Side-chain choices in a minibinder against a DUF2190 family protein

The surface this binder covers is made mostly of loops, with a short stretch of strand at one edge. It belongs to a DUF2190 family protein from Vibrionaceae and offers exposed backbone, several nonpolar side chains and some acidic ones. All structures and binding outcomes here come from prediction rather than measurement.

Target sequence: MRLLATNENLTLTAPSGGVQYGVPLKMGVVLVIPAMTVAEGQPFTGEVQGVFVGFPLKDGDTPNYAGEYAYFDSAASEFTLTKLTAPDDKPVGAFITEHETQALYVPGIL

Starting binder, 71 residues: SLEEMLESAVNNYKVRLKKGKGKEFFIYQLKNLGFSEKEIEEIIKKVKSMSDKEISKFKQELKKILRKKQQ

Backbone model:
């Protein structure tokens, strides 16, 4: 057994409709944040874990950034505090405070 | 960078706009980047009416405005 790659980012193939820089999507169960804009079928770099700012938050949600579960509504393309139903019923990370900065922690697939 | 944050904010709002959502958070993001309320109203009106080609050019114009605010 040997390491093939680290999992902080992946080289992926853009799905139908392509991907846009900074617009999160789910590819299967994997939350992906594109590092570039490409058309359908093109290779792109997707961030799959890290600490993020400027993520799309559901209007009216007010996280305390105290380690609450974050959910991704794949139909609305937004993060929320509210537990969702399948297929988005599992958290994708947590709202945290890092160095006085309110952020989204994405540990990778859970 | 602030320009990357602006690019991401516009891209996300354009996607969420198709579902009639994201306006309030987009306003918040633009305020944090230093845009005035009048500028934000104009940006939203333009983003709602523009094609993908027009948006690409408009993002470049917004980046220029952002650079001037950083003087």
């Amino acid at each position: 057994m040997r390491l093939l790659a680290t999992n902080e980012n992946l080289t992926l193939t853009a799905p139908s409709g392509g991907v846009q820089y900074g617009v999160p999507l789910k590819m299967g169960v994997v939350l992906v944040i594109p590092a570039m804009t490409v058309a359908e079928g093109q290779p792109f770099t997707g961030e799959v874990q890290g600490v993020f700012v400027g993520f799309p938050l559901k209007d009216g949600d007010t996280p305390n950034y105290a380690g609450e579960y974050a959910y991704f509504d794949s139909a609305a393309s937004e993060f929320t505090l509210t537990k969702l139903t399948a297929p988005d019923d599992k958290p994708v990370g947590a709202f945290i405070t890092e160095h006085e900065t309110q952020a989204l922690y994405v540990p990778g697939i859970l | 960078s602030l320009e990357e944050m602006l690019e991401s904010a516009v891209n996300n709002y354009k996607v969420r706009l198709k579902k009639g959502k994201g306006k309030e958070f987009f306003i918040y993001q633009l305020k944090n980047l230093g845009f005035s309320e009048k500028e934000i109203e104009e940006i939203i009106k333009k983003v709602k009416s523009m094609s993908d080609k027009e948006i690409s050019k408009f993002k470049q114009e917004l980046k220029k405005i952002l650079r001037k605010k950083q003087q």

The binder's first helix runs past target Tyr21, Val23 and Pro56 toward Glu78, while its second lies along target Gly54 to Asp59. Each round makes substitutions in the incumbent, the best design so far, and is judged against it.

Round 1 tries E4D/R16G/K21E. Binder Glu4 rests against target Tyr21, and binder Arg16 and Lys21 both form salt bridges with target Glu78. Our model suggests that the set hinders recognition of the target, and it is dropped. No reliable pose emerges, plausibly because one positive charge is removed and another reversed beside an acidic residue.

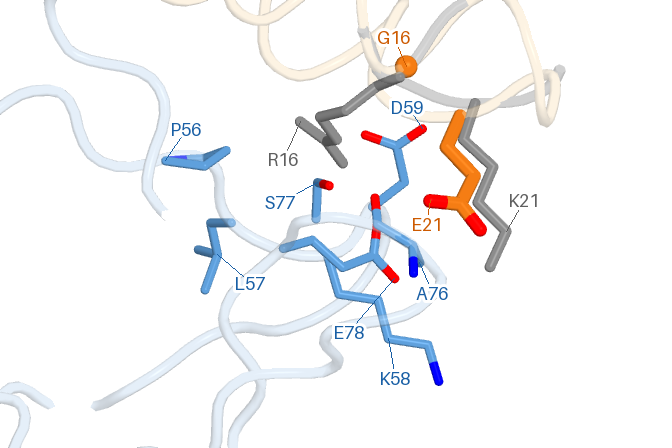
R16G/K21E overlaid on the earlier pose near target Pro56, Leu57 and Glu78, with old side chains gray, new ones orange and target residues blue. Dashes in these pictures mark polar contacts in a single prediction; the description keeps to bonds found in a majority of the models.

Round 2 makes N12L/K19E/Q29Y. Binder Asn12 and Gln29 hydrogen bond to the backbone of target Gly22 and Gly54, respectively, while binder Lys19 grazes target Ala75. The predicted grip loosens, so the incumbent stays. The variant cannot be placed with confidence, and the loss of amides suited to exposed backbone may be why.

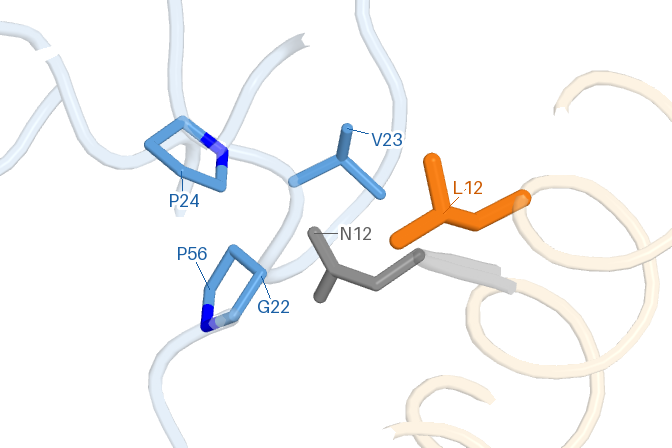
N12L beside target Gly22, Val23 and Pro56.

Round 3 tests E4L/N12I/V15S. Binder Glu4 touches target Tyr21, and binder Asn12 and Val15 both lean on target Val23. The computed effect on binding is detrimental, and the set is discarded. The pose is uncertain, but isoleucine cannot supply asparagine's side-chain hydrogen bond, and serine offers less nonpolar surface than valine.

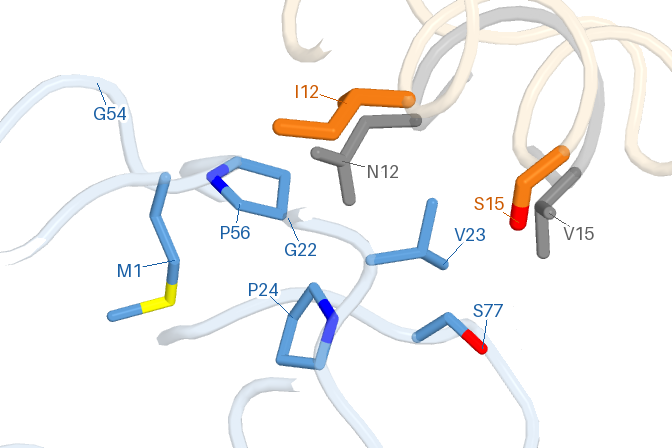
N12I/V15S near target Gly22, Val23 and Pro56.

Round 4 introduces K21R/E24A. In the binder's loop, Lys21 meets target Ala76 and Glu78, while binder Glu24 sits near the like-charged target Asp59. The pair renders the binder less sticky in the model and is not kept. No dependable pose explains this, although keeping a positive charge and removing a repulsion both look harmless on paper.

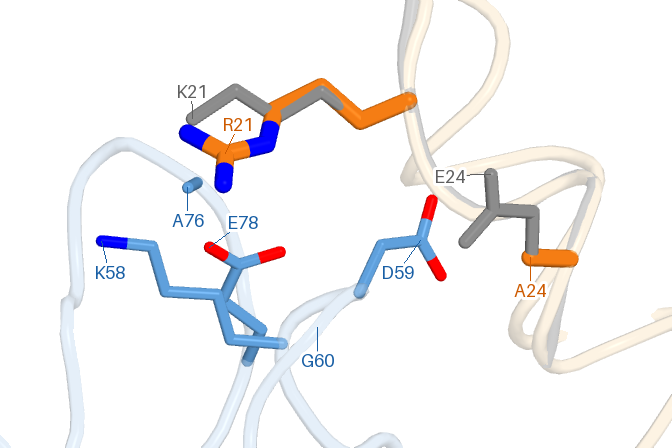
K21R/E24A overlaid on the earlier pose near target Asp59, Ala76 and Glu78.

Round 5 tries E7F/S8T/G22H. Binder Glu7 and Ser8 lie against target Tyr21, and binder Gly22 brushes target Asp59. The predicted interaction is weakened, leaving the incumbent in place. There is no trustworthy pose, though every substitution adds bulk, so crowding is one possibility.

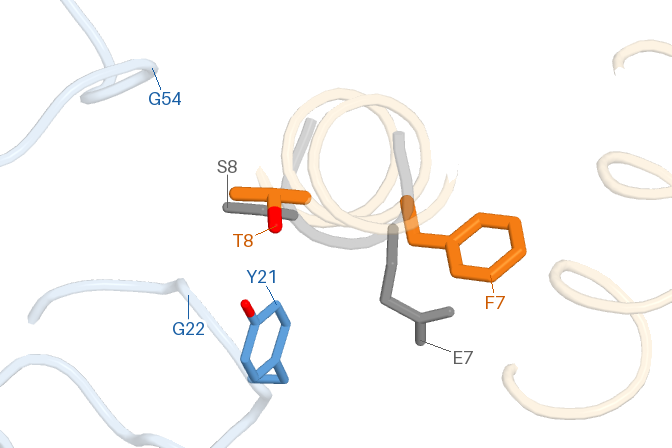
E7F/S8T overlaid on the earlier pose near target Tyr21, Gly22 and Gly54.

Round 6 makes K21T/K23H/F25V. Binder Lys21 pairs with target Glu78, binder Lys23 only just reaches target Asp59, and binder Phe25 covers target Phe55, Pro56 and Leu57. Our model suggests that recognition suffers, and the set is dropped. The binding mode is unresolved, but threonine cannot keep the salt bridge, and valine may be too short to replace the ring.

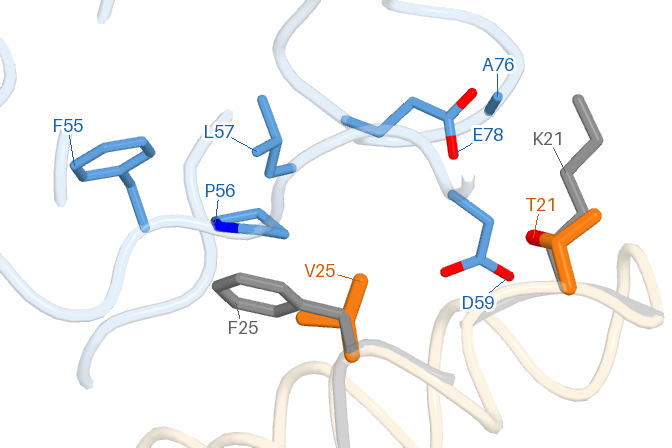
K21T/F25V overlaid on the earlier pose near target Phe55, Pro56 and Glu78.

Round 7 tests K21R/F25L, again changing the binder's lysine at target Glu78 and its ring over target Phe55 to Leu57. The modelled grip loosens, and the starting design remains the incumbent. Without a reliable pose the cause is unclear, though K21R is shared with round 4 and may be less conservative than it looks.

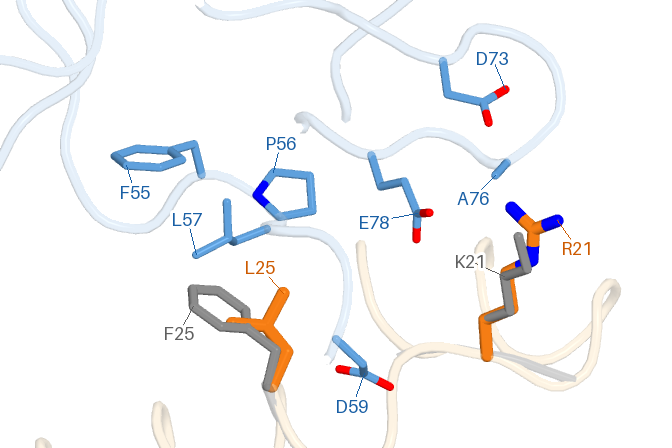
K21R/F25L overlaid on the earlier pose near target Phe55, Leu57 and Glu78.

Round 8 introduces S8A/F25Q. Ser8, in the binder's first helix, touches target Tyr21, and Phe25, in its second, lies across target Phe55 to Leu57. The predicted effect on binding is strongly favorable, and this variant becomes the incumbent.

Binder Ala8 keeps the tyrosine contact. Binder Gln25 hydrogen bonds to the backbone of target Phe55 while still touching target Leu57, and binder Lys23 and Glu24 gain backbone hydrogen bonds to target Asp59. An amide probably satisfies backbone groups that a ring can only cover. Alanine also favors helices more than serine does, so the credit cannot be assigned to either alone.

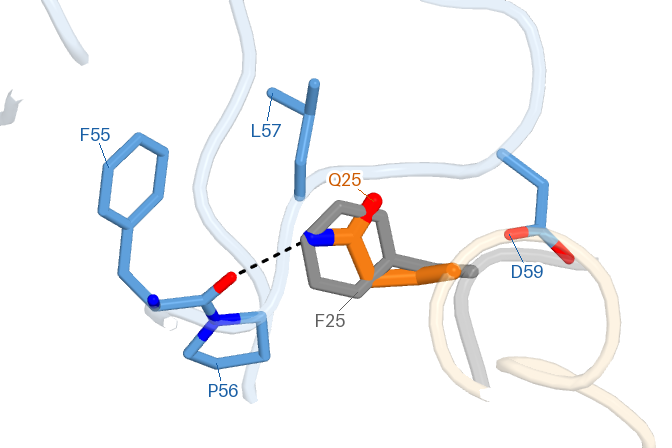
F25Q beside target Phe55, Pro56, Leu57 and Asp59.

Round 9 tries M5E/K23N. Met5, in the binder's first helix, has no lasting target contact, and binder Lys23 bonds through its backbone to target Asp59. The pair renders the binder stickier in the model and is carried forward.

Neither new residue holds on to the target, but other contacts shift. Binder Arg16 gains a salt bridge to target Asp59 and leaves target Pro56, binder Gln25 adds a bond to the backbone of target Leu57, and binder Lys19 meets target Ala76. Binder Glu24 loses its contacts with target Asp59. The benefit therefore seems indirect, perhaps through better charge pairing around that aspartate.

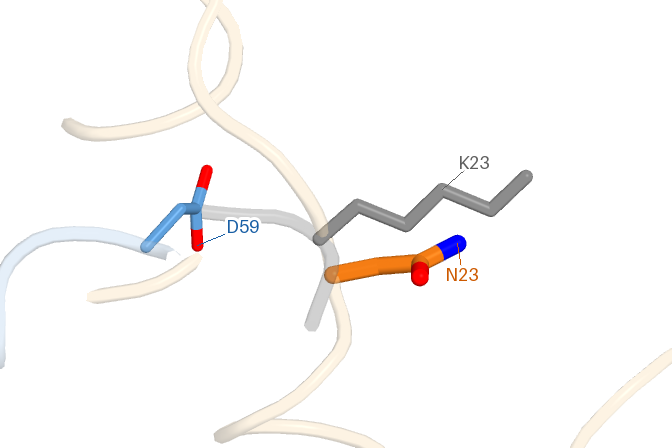
K23N near target Asp59.

Round 10 makes N11V/K21Y. Binder Asn11 touches target Gln20 and hydrogen bonds to the backbone of target Tyr21, while binder Lys21 pairs with target Glu78. The predicted interaction is greatly weakened, and the incumbent stays. No convincing pose is found, possibly because neither replacement can reproduce its predecessor's polar link.

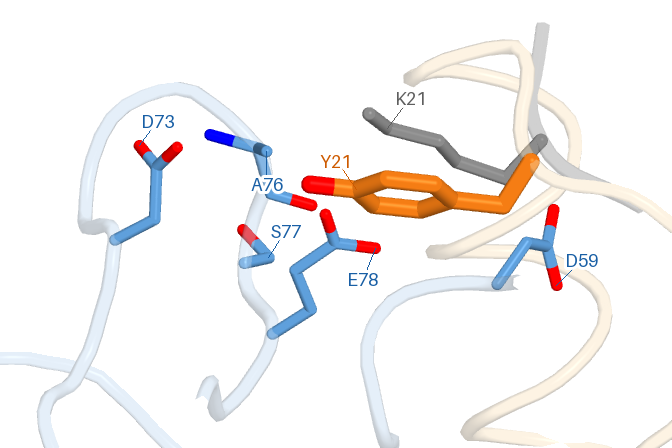
K21Y overlaid on the earlier pose near target Ala76, Ser77 and Glu78.

Round 11 tests N12I/K21Y. Binder Asn12 bonds to the backbone of target Gly22, and binder Lys21 bridges to target Glu78. Our model suggests that the pair severely hinders recognition, and it is discarded. Binder Ile12 sits against target Gly22, Val23 and Pro56, and binder Tyr21 against target Ala75 and Ala76. Both original polar links are gone, as is the bridge from binder Arg16 to target Asp59. The added packing and new hydrogen bonds elsewhere apparently cannot compensate.

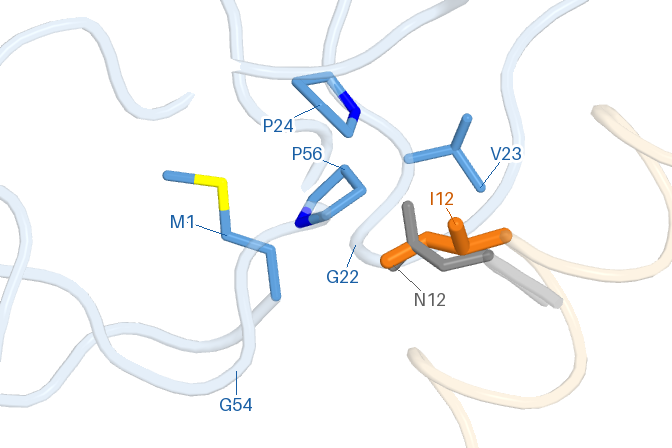
N12I beside target Gly22, Val23 and Pro56.

Round 12 introduces E4D/K14R/K19N, all in the first helix. Binder Glu4 touches target Tyr21, binder Lys14 has no stable contact, and binder Lys19 bonds to the backbone of target Ala75 while touching target Ala76 and Ser77. The predicted grip tightens, giving a new incumbent. Binder Asp4 keeps the tyrosine contact, Arg14 stays unengaged, and Asn19 bonds to the backbone of target Ala76. A short amide may suit this target loop, although its contribution is not isolated.

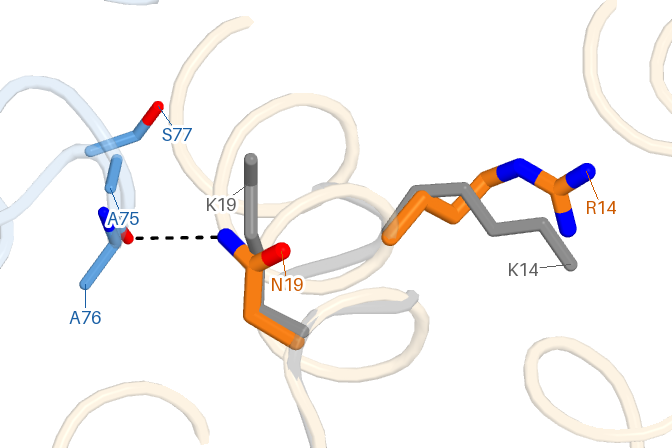
K14R/K19N with target Ala75, Ala76 and Ser77.

Round 13 tries N12V/Q25F/Q29L. Each of these binder amides bonds to target backbone: Asn12 at Gly22, Gln25 at Phe55 and Leu57, and Gln29 at Gly54. The computed effect on binding is highly detrimental, and the set is dropped. Binder Val12 and Phe25 both touch target Pro56, and binder Leu29 scarcely reaches target Gly54. None of these side chains can hydrogen bond, which likely explains the decline.

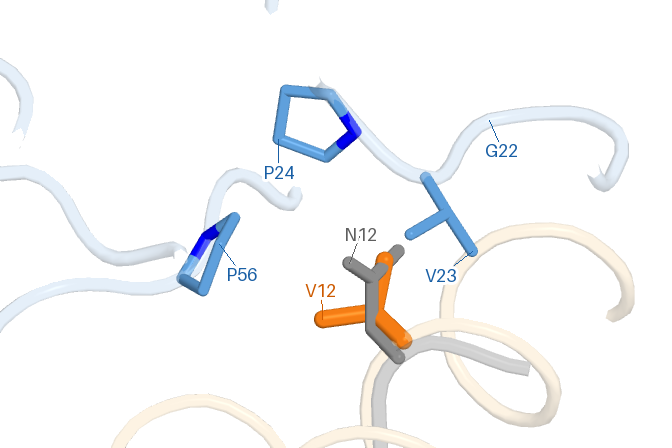
N12V beside target Gly22, Val23 and Pro56.

Round 14 makes E7V/A8W, at two binder positions resting on target Tyr21. The pair renders the binder far less sticky in the model and is not kept. Both new residues still meet the tyrosine, and binder Trp8 also reaches target Gly22 and Val53, but binder Asn11 loses touch with target Gln20. The bulky ring may nudge the helix out of position, so added contact need not mean a better fit.

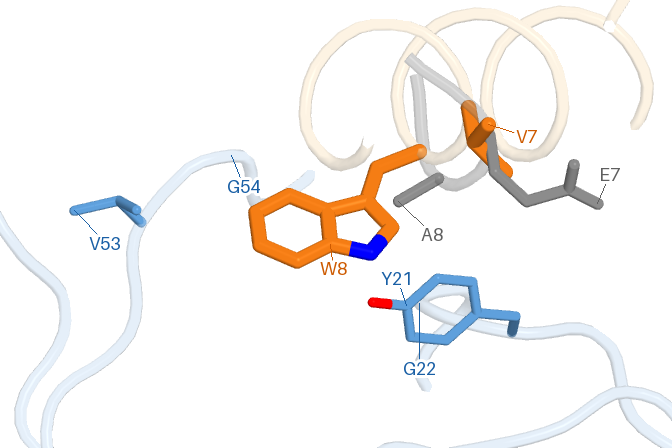
E7V/A8W near target Tyr21, Gly22 and Val53.

Round 15 tests N11E/N12L. These neighboring binder asparagines bond to the backbone of target Tyr21 and Gly22. The modelled interaction is much weakened, and the incumbent stands. The pose is uncertain, but neither glutamate nor leucine normally donates a side-chain hydrogen bond, which may leave that target loop without partners.

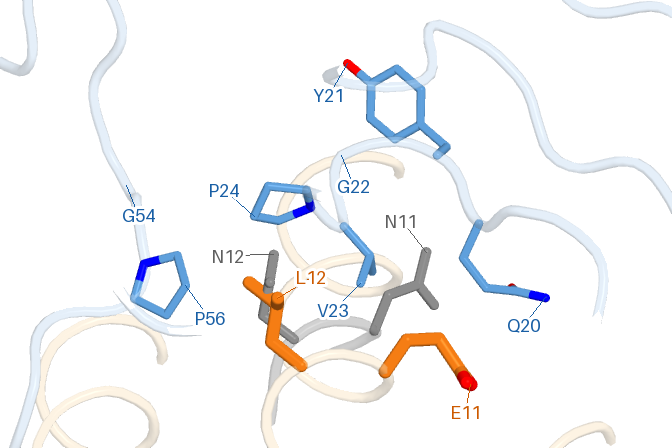
N11E/N12L near target Gln20, Tyr21, Gly22 and Val23.

Round 16 introduces E7V/N12S/R16I. Binder Glu7 touches target Tyr21, binder Asn12 bonds to target Gly22, and binder Arg16 bridges target Asp59 and Glu78. Our model suggests that recognition falls sharply, and the set is discarded. No reliable complex is predicted. Serine, though polar, may be too short to replace asparagine, and isoleucine cannot pair with either acid.

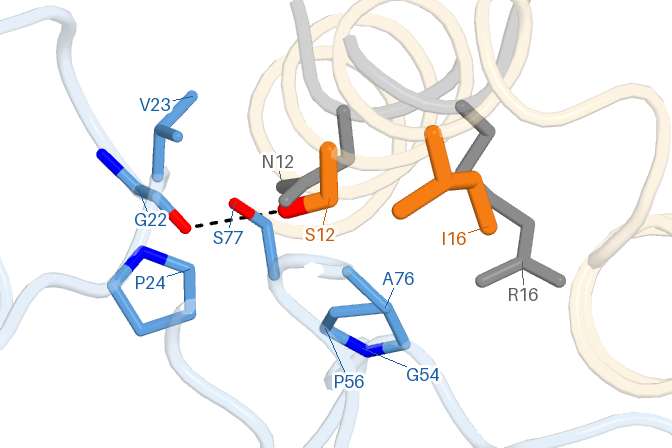
N12S/R16I near target Gly22, Val23, Pro56 and Ala76.

Round 17 tries N11D/R16E/N19H. Binder Asn11 and Asn19 bond to the backbone of target Tyr21 and Ala76, respectively, and binder Arg16 pairs with target Asp59 and Glu78. The predicted grip loosens greatly, so the incumbent stays. The variant has no dependable pose. Glutamate is probably repelled by those acids, and aspartate keeps asparagine's shape but loses its hydrogen bond donor.

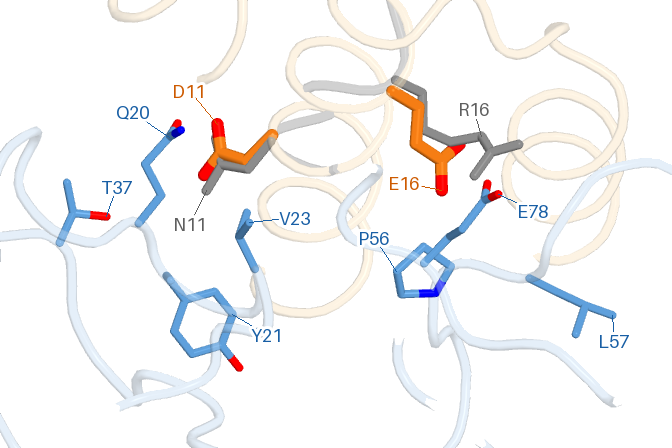
N11D/R16E overlaid on the earlier pose near target Gln20, Tyr21 and Glu78.

The best design overall is the round 12 variant, which carries E4D/M5E/S8A/K14R/K19N/K23N/F25Q. It ranks far above the start, and its interface is predicted with confidence.

Final sequence: SLEDELEAAVNNYRVRLKNGKGNEQFIYQLKNLGFSEKEIEEIIKKVKSMSDKEISKFKQELKKILRKKQQ

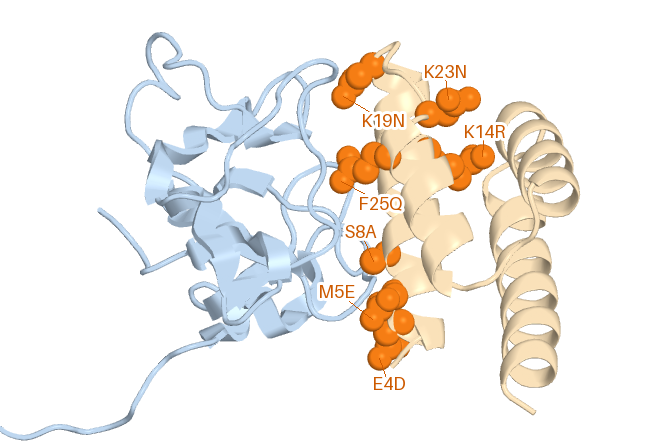
The whole final complex, with the target pale blue, the binder pale orange and side chains that differ from the start as orange spheres.

The predictions favor a binder that meets this target's exposed backbone with amide side chains. Binder Asn11 and Asn12 serve target Tyr21 and Gly22, binder Gln25 serves target Phe55 and Leu57, and binder Gln29 and Asn19 serve target Gly54 and Ala76. They also favor positive charge at the acidic patch, with binder Arg16 bridging target Asp59 and Glu78, and binder Lys21 joining it at the latter. Modest packing completes the interface: binder Asp4, Glu7 and a small Ala8 on target Tyr21, and binder Val15 on target Val23.

Because the substitutions come in groups, each single-position preference is an inference. Taken together, the predictions argue against nonpolar or acidic replacements for the binder's interface amides, against bulk at its position 8, and against replacing its Arg16 or Lys21, even when that lysine is exchanged for arginine.